# Swaps in a minibinder against a heptose bisphosphate phosphatase

The target was D,D-heptose 1,7-bisphosphate phosphatase from Zavarzinia.

Target sequence: MARLVILERDGVLAADRAGGIRNPGELALLPGAGRALARLNAAGTLTAVVTRQPLLGRGPLDEAMLARLHDHLRDLLAAEGARLDRIGHVGVAPGGPPAPPALAPIRALLQDFRCPPDRAVLVGHCLDDLQAAAAAGVARILVQTGRGRTTQGAGIPRDLLPLRVAGDLAAAVDLILGVGQEDG

Starting binder sequence: MDDDDEIPTFAKENIIKFLDKESAEKLKKALKKKKFDSDTLTLKDKDGDTYTLKKNGSFEASPKD

Folding the sequences together gives this model.
Amino acid sequence: MARLVILERDGVLAADRAGGIRNPGELALLPGAGRALARLNAAGTLTAVVTRQPLLGRGPLDEAMLARLHDHLRDLLAAEGARLDRIGHVGVAPGGPPAPPALAPIRALLQDFRCPPDRAVLVGHCLDDLQAAAAAGVARILVQTGRGRTTQGAGIPRDLLPLRVAGDLAAAVDLILGVGQEDG
Amino acid sequence: MDDDDEIPTFAKENIIKFLDKESAEKLKKALKKKKFDSDTLTLKDKDGDTYTLKKNGSFEASPKD
């Protein structure tokens, strides 16, 4: 049983938007995402977001607006009985191509929550999510919401296996909680 | 609700092109029957990696080693 589930915000919890989500009015939960997160909460699983924000500091999206966005995300989730234990983001690092952008935030979450990598799962929708999780030694689920169908259709590099693929967050939570393995 | 006997279209199209010949035929037959004989369908890709496909279209891809 996973102790920590790490989620991308866009394409996993919230509807993905061209150009990114820039203000609270553009933020909408995907159907069933809040209830799926609530199932993780009820199971006692720690939940965290790590979201890539390449437009941070460019135009209307600054740290203050991002914090307002994430306050609004918590409100939308709370209306469905769900919560996140941590929300984090990663911007664009200056200077050459680094390790996968989400790698350092994922490692920080593992450390903060005292979670060994083999007790965590990342749910993402694009190749960068999977690469960051693999580099951290964290198991991966690709959802087919957001950009996930495109990611799967391009083929998954063999060095990212094993990989689980699920139609959406609700199906990913079924895999995480072992629905069908419970006597239930 | 996932259909008991149907696999989502994206799983069919996105998996078959990577499967070895025997596994591609196995999946195509299962899709025509609209039935799995068991809870999962075990397939191999062209590199020998294993795909374990569930009726709802979820799957696990595992390395051969």

All structures and binding outcomes described here were computed rather than measured.

## Design 1: Asp49Ile

Asp49, on the binder's second strand, formed a salt bridge with target Arg158 and rested against target Leu161. In the prediction, Asp49Ile appeared detrimental to binding, so the starting binder remained the parent sequence. The variant could not be placed reliably on the target. Isoleucine is uncharged, and losing the salt bridge was a likely cause.

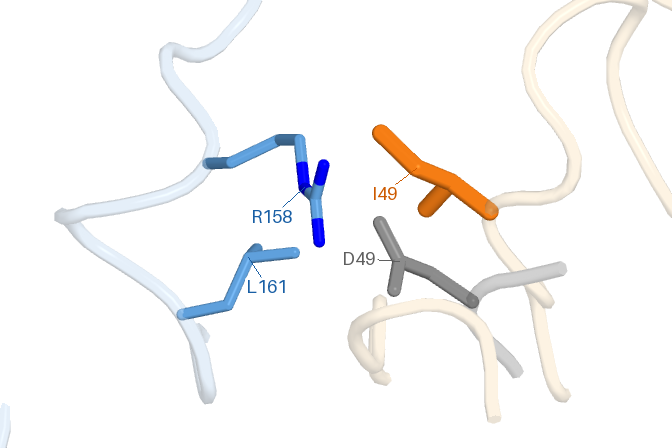
Asp49Ile, with the old side chain in gray, the new one in orange, and target Arg158 and Leu161 in blue. Dashes in these pictures mark polar contacts in a single prediction; a bond that most other predictions lack is treated as absent in the text.

## Design 2: Phe59Leu/Glu60Phe/Ala61Val

On the binder's third strand, Phe59 touched target Gln152 and Val165, and Glu60 touched target Arg164. The backbones of Phe59 and Ala61 hydrogen-bonded to target Val165 and Leu163, respectively. Applied to this binder, the swaps were predicted to be detrimental to binding and were dropped. No dependable binding arrangement emerged. Replacing three consecutive side chains may have disturbed the strand pairing.

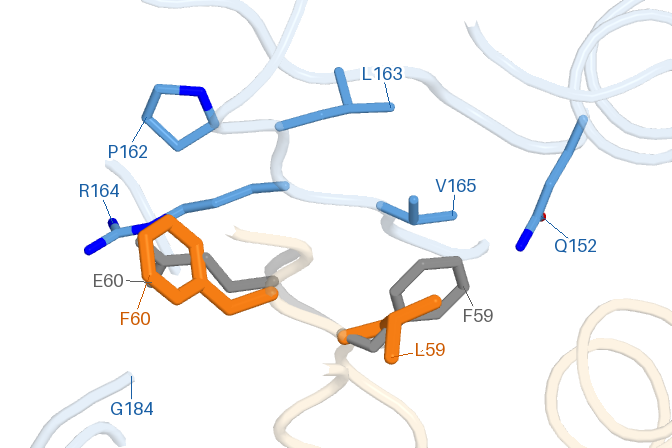
Phe59Leu and Glu60Phe beside target Gln152, Leu163, Arg164 and Val165.

## Design 3: Phe10Tyr/Asn14Tyr/Asp49Met

In the binder's first helix, Phe10 lay against target Gln144, Arg149 and Gly167, and Asn14 against target Gln152 and Gly153. Binder Asp49 paired with target Arg158. The variant showed poorer predicted binding and was set aside. Its placement was uncertain. Methionine could not preserve the salt bridge, though the bulkier helix residues may also have contributed.

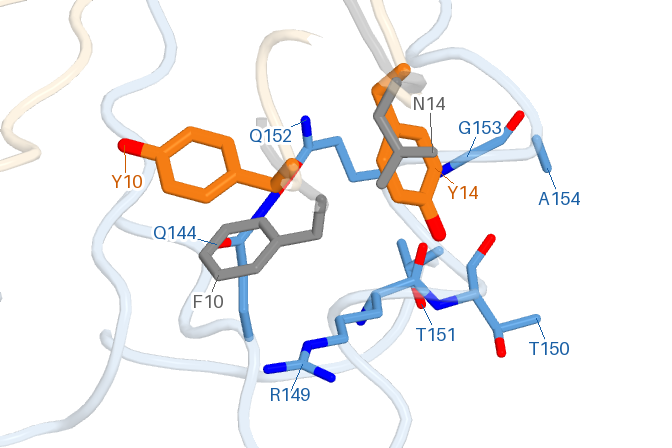
Phe10Tyr and Asn14Tyr, overlaid on the parent's pose, near target Gln144, Arg149, Gln152 and Gly153.

## Design 4: Asp49Glu

This swap lengthened the binder's acidic side chain beside target Arg158 and Leu161. Once Asp49Glu was made, the modelled interaction was undermined, and aspartate stayed. The complex had no trustworthy geometry. Since both glutamate and isoleucine fell short, the position probably depended on aspartate's short reach as well as its charge.

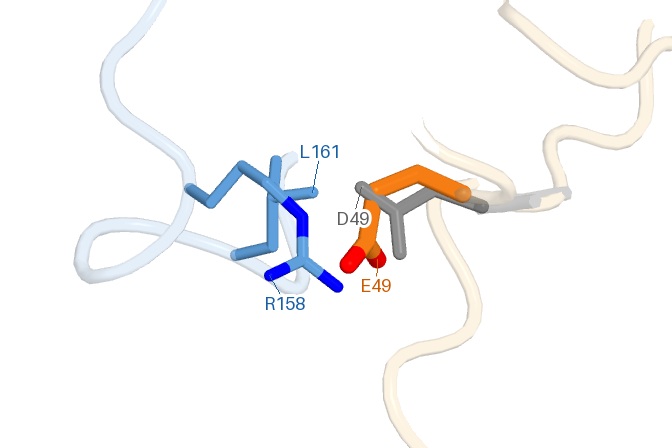
Asp49Glu, overlaid on the parent's pose, with target Arg158 and Leu161.

## Design 5: Ala61Ile

Binder Ala61 met the target through a backbone hydrogen bond to Leu163. Ala61Ile appeared highly beneficial to predicted binding and entered the parent sequence. Isoleucine kept that bond and reached target Leu161, while binder Phe18 gained contact with target Gly153. The larger side chain probably covered hydrophobic surface that alanine had left exposed.

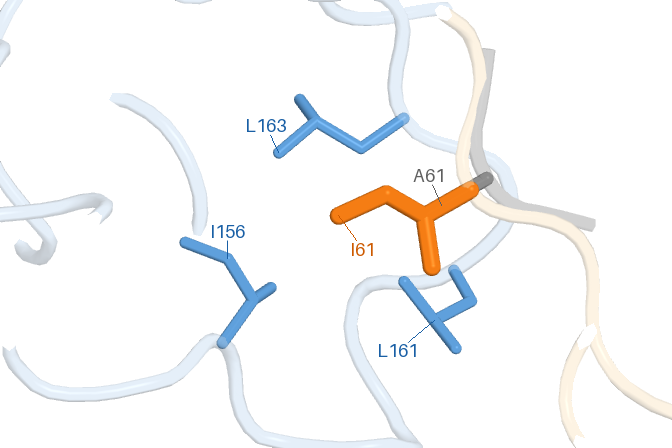
Ala61Ile among target Ile156, Leu161 and Leu163.

## Design 6: Ala11Val

Ala11, in the binder's first helix, had no consistent contact with the target. Applied to this binder, Ala11Val was predicted to be neutral for binding and was not adopted. Valine made no lasting contact either, which may explain the result, although binder Asn14 gained a hydrogen bond to target Gln144.

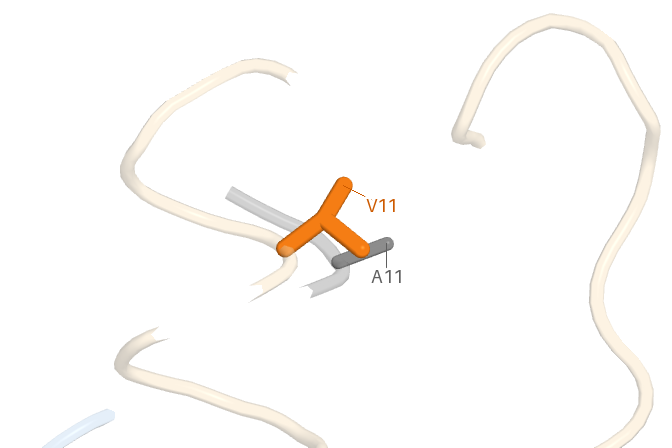
Ala11Val, with no target residue near enough to draw.

## Design 7: Phe59Leu

Binder Phe59 sat against target Gln152 and Val165 and paired with the latter's backbone. The Phe59Leu variant showed poorer computed binding, leaving the parent sequence unchanged. Leucine kept both interactions with Val165, which binder Phe10 now also touched, but lost Gln152. It was perhaps too small to span both target residues.

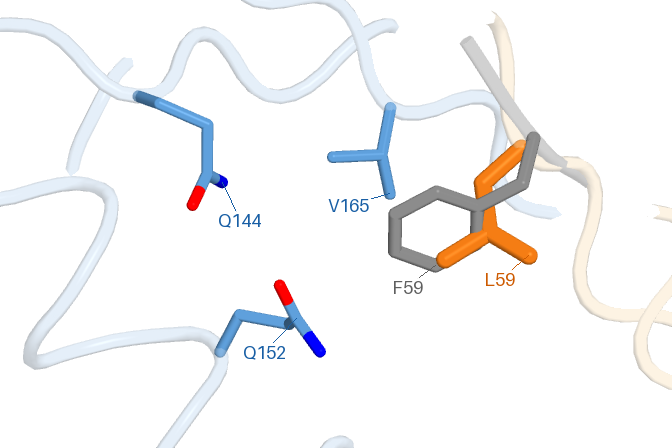
Phe59Leu with target Gln144, Gln152 and Val165.

## Design 8: Ser58Val/Ile61Gln/Pro63Arg

Binder Ser58 touched target Leu175, while binder Ile61 and Pro63 both met target Leu161, the proline also reaching target Pro162. Once these swaps were made, the predicted interaction was severely undermined, and none was kept.

Val58 added contact with target Ala166. Gln61 kept its backbone bond but traded Leu161 packing for a hydrogen bond to target Gln152. Arg63 lost Pro162 and lay near target Arg158. Helix contacts also shifted, with binder Asn14 losing its hydrogen bonds to Gln152. Reduced hydrophobic packing and repulsion between the arginines were plausible causes, though neither was isolated.

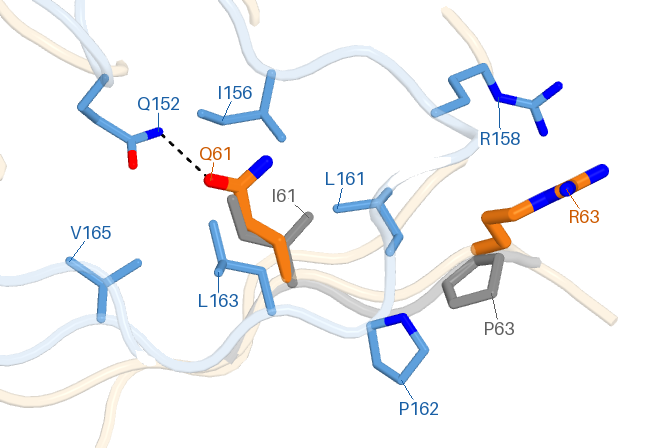
Ile61Gln and Pro63Arg near target Gln152, Arg158, Leu161 and Pro162.

## Design 9: Ile61Leu

Binder Ile61 leaned on target Leu161 and paired with the backbone of target Leu163. Ile61Leu appeared detrimental to modelled binding, so isoleucine stayed. Leucine retained both interactions, and the contacts did not explain the difference. Isoleucine's branching near the backbone may have suited the strand better.

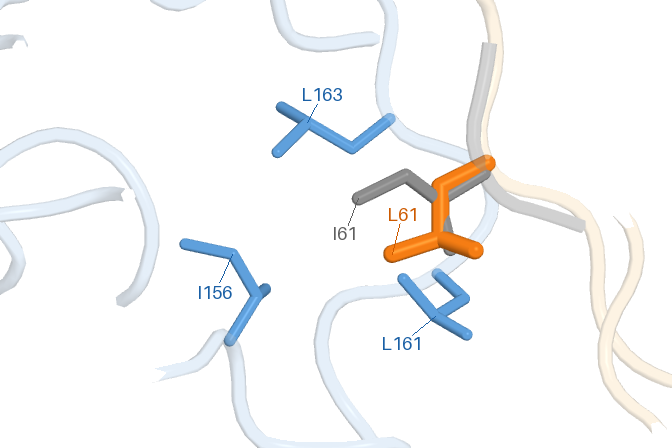
Ile61Leu beside target Ile156, Leu161 and Leu163.

## Design 10: Asn14Glu/Asp39Asn/Ser58Met

On the binder, Asn14 hydrogen-bonded to target Gln152, Ser58 touched target Leu175, and loop residue Asp39 had no regular target partner. Applied together, the swaps were predicted to be strongly detrimental to binding and were discarded. The binder had no well-defined placement. Longer side chains at positions 14 and 58 may have fitted poorly, but their effects could not be separated.

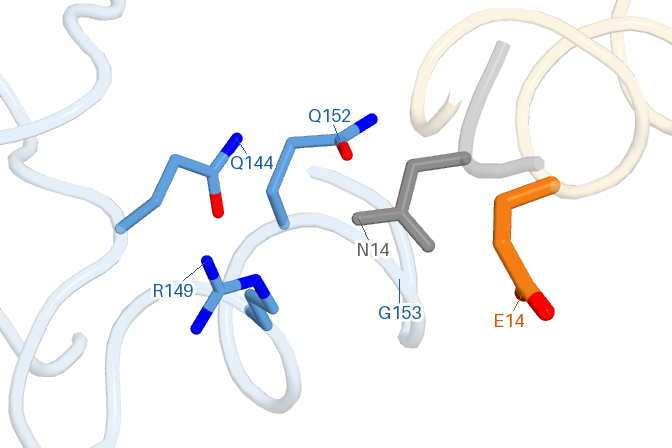
Asn14Glu, overlaid on the parent's pose, with target Gln144, Arg149, Gln152 and Gly153.

## Design 11: Ala11Val/Phe59His/Ser62Thr

In the binder, Ala11 made no persistent target contact, Phe59 touched target Gln152 and Val165, and Ser62 grazed target Leu161 and Pro162. The variant showed better predicted binding and became the parent sequence, with all three swaps.

His59 retained the Val165 packing and backbone bond and formed a hydrogen bond to Gln152, while binder Asn14 lost its own bonds to that residue. Val11 still lacked a partner, and Thr62 only brushed Pro162. A polar ring plausibly suited the glutamine, and threonine generally favors strands. Ala11Val alone had been neutral, but the gain could not be assigned to any one swap.

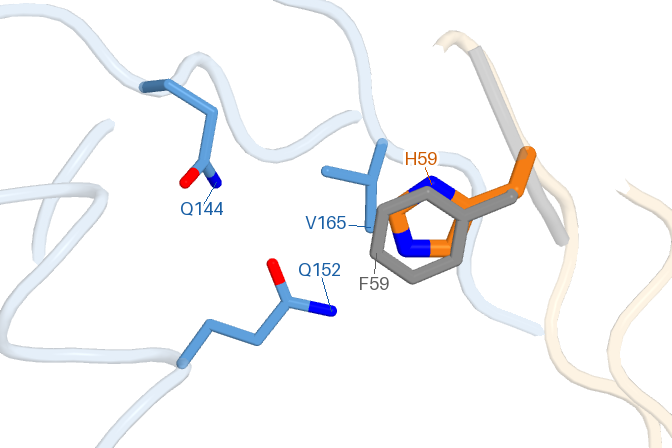
Phe59His with target Gln144, Gln152 and Val165.

## Design 12: Ile15Arg/Glu60Trp/Ile61Leu

Ile15, in the binder's first helix, skimmed target Gln152, while binder Glu60 and Ile61 lay against target Arg164 and Leu161, respectively. Once the swaps were made, the computed interaction was greatly weakened, and the parent sequence stood. No reliable complex emerged. Ile61Leu had already been unfavorable alone, and replacing the acid beside Arg164 with bulky tryptophan may have added to the cost.

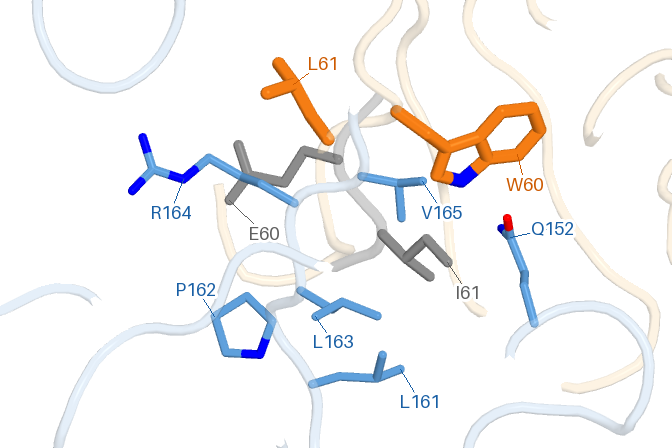
Ile61Leu and Glu60Trp, overlaid on the parent's pose, near target Leu161, Leu163 and Arg164.

## Design 13: Phe10Glu

Binder Phe10 covered target Gln144, Arg149 and Gly167. Phe10Glu appeared inconsequential for predicted binding and was not carried forward. Glutamate touched only Arg149, against which binder Asn14 now also packed. The ring's broader contact therefore seemed dispensable, or was offset by placing an acid near the arginine.

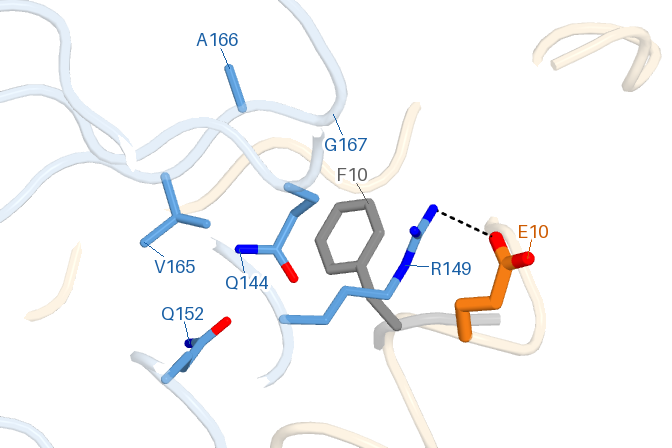
Phe10Glu near target Gln144, Arg149 and Gly167.

## Design 14: Asp37Glu

Asp37 lay in a binder loop without sustained target contact. Applied to this binder, Asp37Glu was predicted to be neutral for binding, and aspartate was retained. Glutamate likewise found no partner, so its extra length probably mattered little.

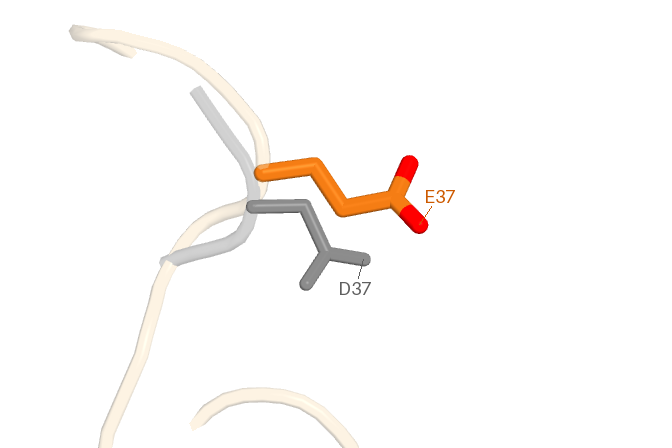
Asp37Glu, with no target residue close enough to show.

## Design 15: Phe10Glu/Asn14Met/His59Tyr

Binder Phe10 touched target Gln144, Arg149 and Gly167. Binder Asn14 bonded to the Arg149 backbone and touched target Gln152, while binder His59 engaged Gln152 and target Val165. The variant showed poorer modelled binding and was dropped.

Glu10 formed a salt bridge with Arg149, and Tyr59 preserved histidine's interactions. Met14 rested on Gln144 and Arg149 but lost the hydrogen bond and the Gln152 contact. Because Phe10Glu alone had been neutral, those losses or tyrosine's greater bulk seemed the likelier causes.

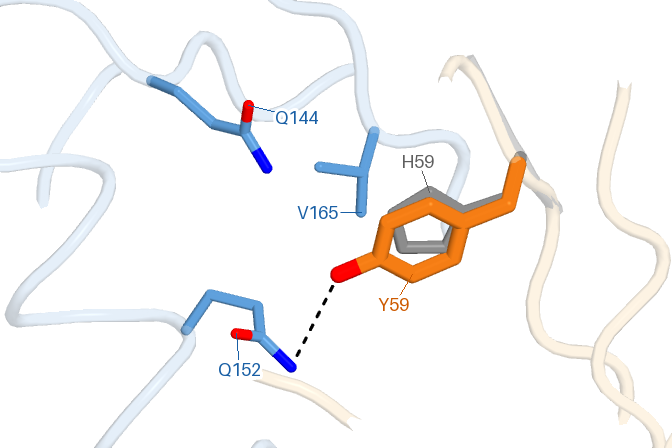
His59Tyr with target Gln144, Gln152 and Val165.

## The final sequence and what the target favored

The best binder was design 11, which carried Ala11Val/Phe59His/Ala61Ile/Ser62Thr and was predicted to bind far better than the start, with a confidently modelled interface.

Final binder sequence: MDDDDEIPTFVKENIIKFLDKESAEKLKKALKKKKFDSDTLTLKDKDGDTYTLKKNGSHEITPKD

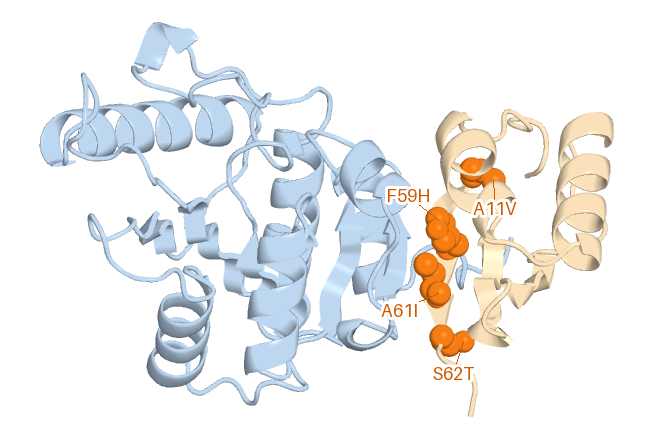
The final complex, with the target in pale blue, the binder in pale orange, and side chains that differ from the start as orange spheres.

The predictions favored a binder strand paired through its backbone with target Leu163 and Val165. The clearest preference was for isoleucine at binder position 61, against target Leu161, where even leucine did worse. Position 59 seemed to need a ring spanning target Gln152 and Val165, with histidine in the best combination. At position 49, aspartate facing target Arg158 outperformed both a longer acid and a hydrophobic residue.

Binder position 10 tolerated either phenylalanine or glutamate, and conservative swaps at 11 and 37 changed little. Less certainly, because the evidence came from combined swaps, the predictions favored keeping binder Asn14, Ser58, Glu60 and Pro63, and avoiding larger residues at 14, aromatics at 60 and positive charge beside target Arg158.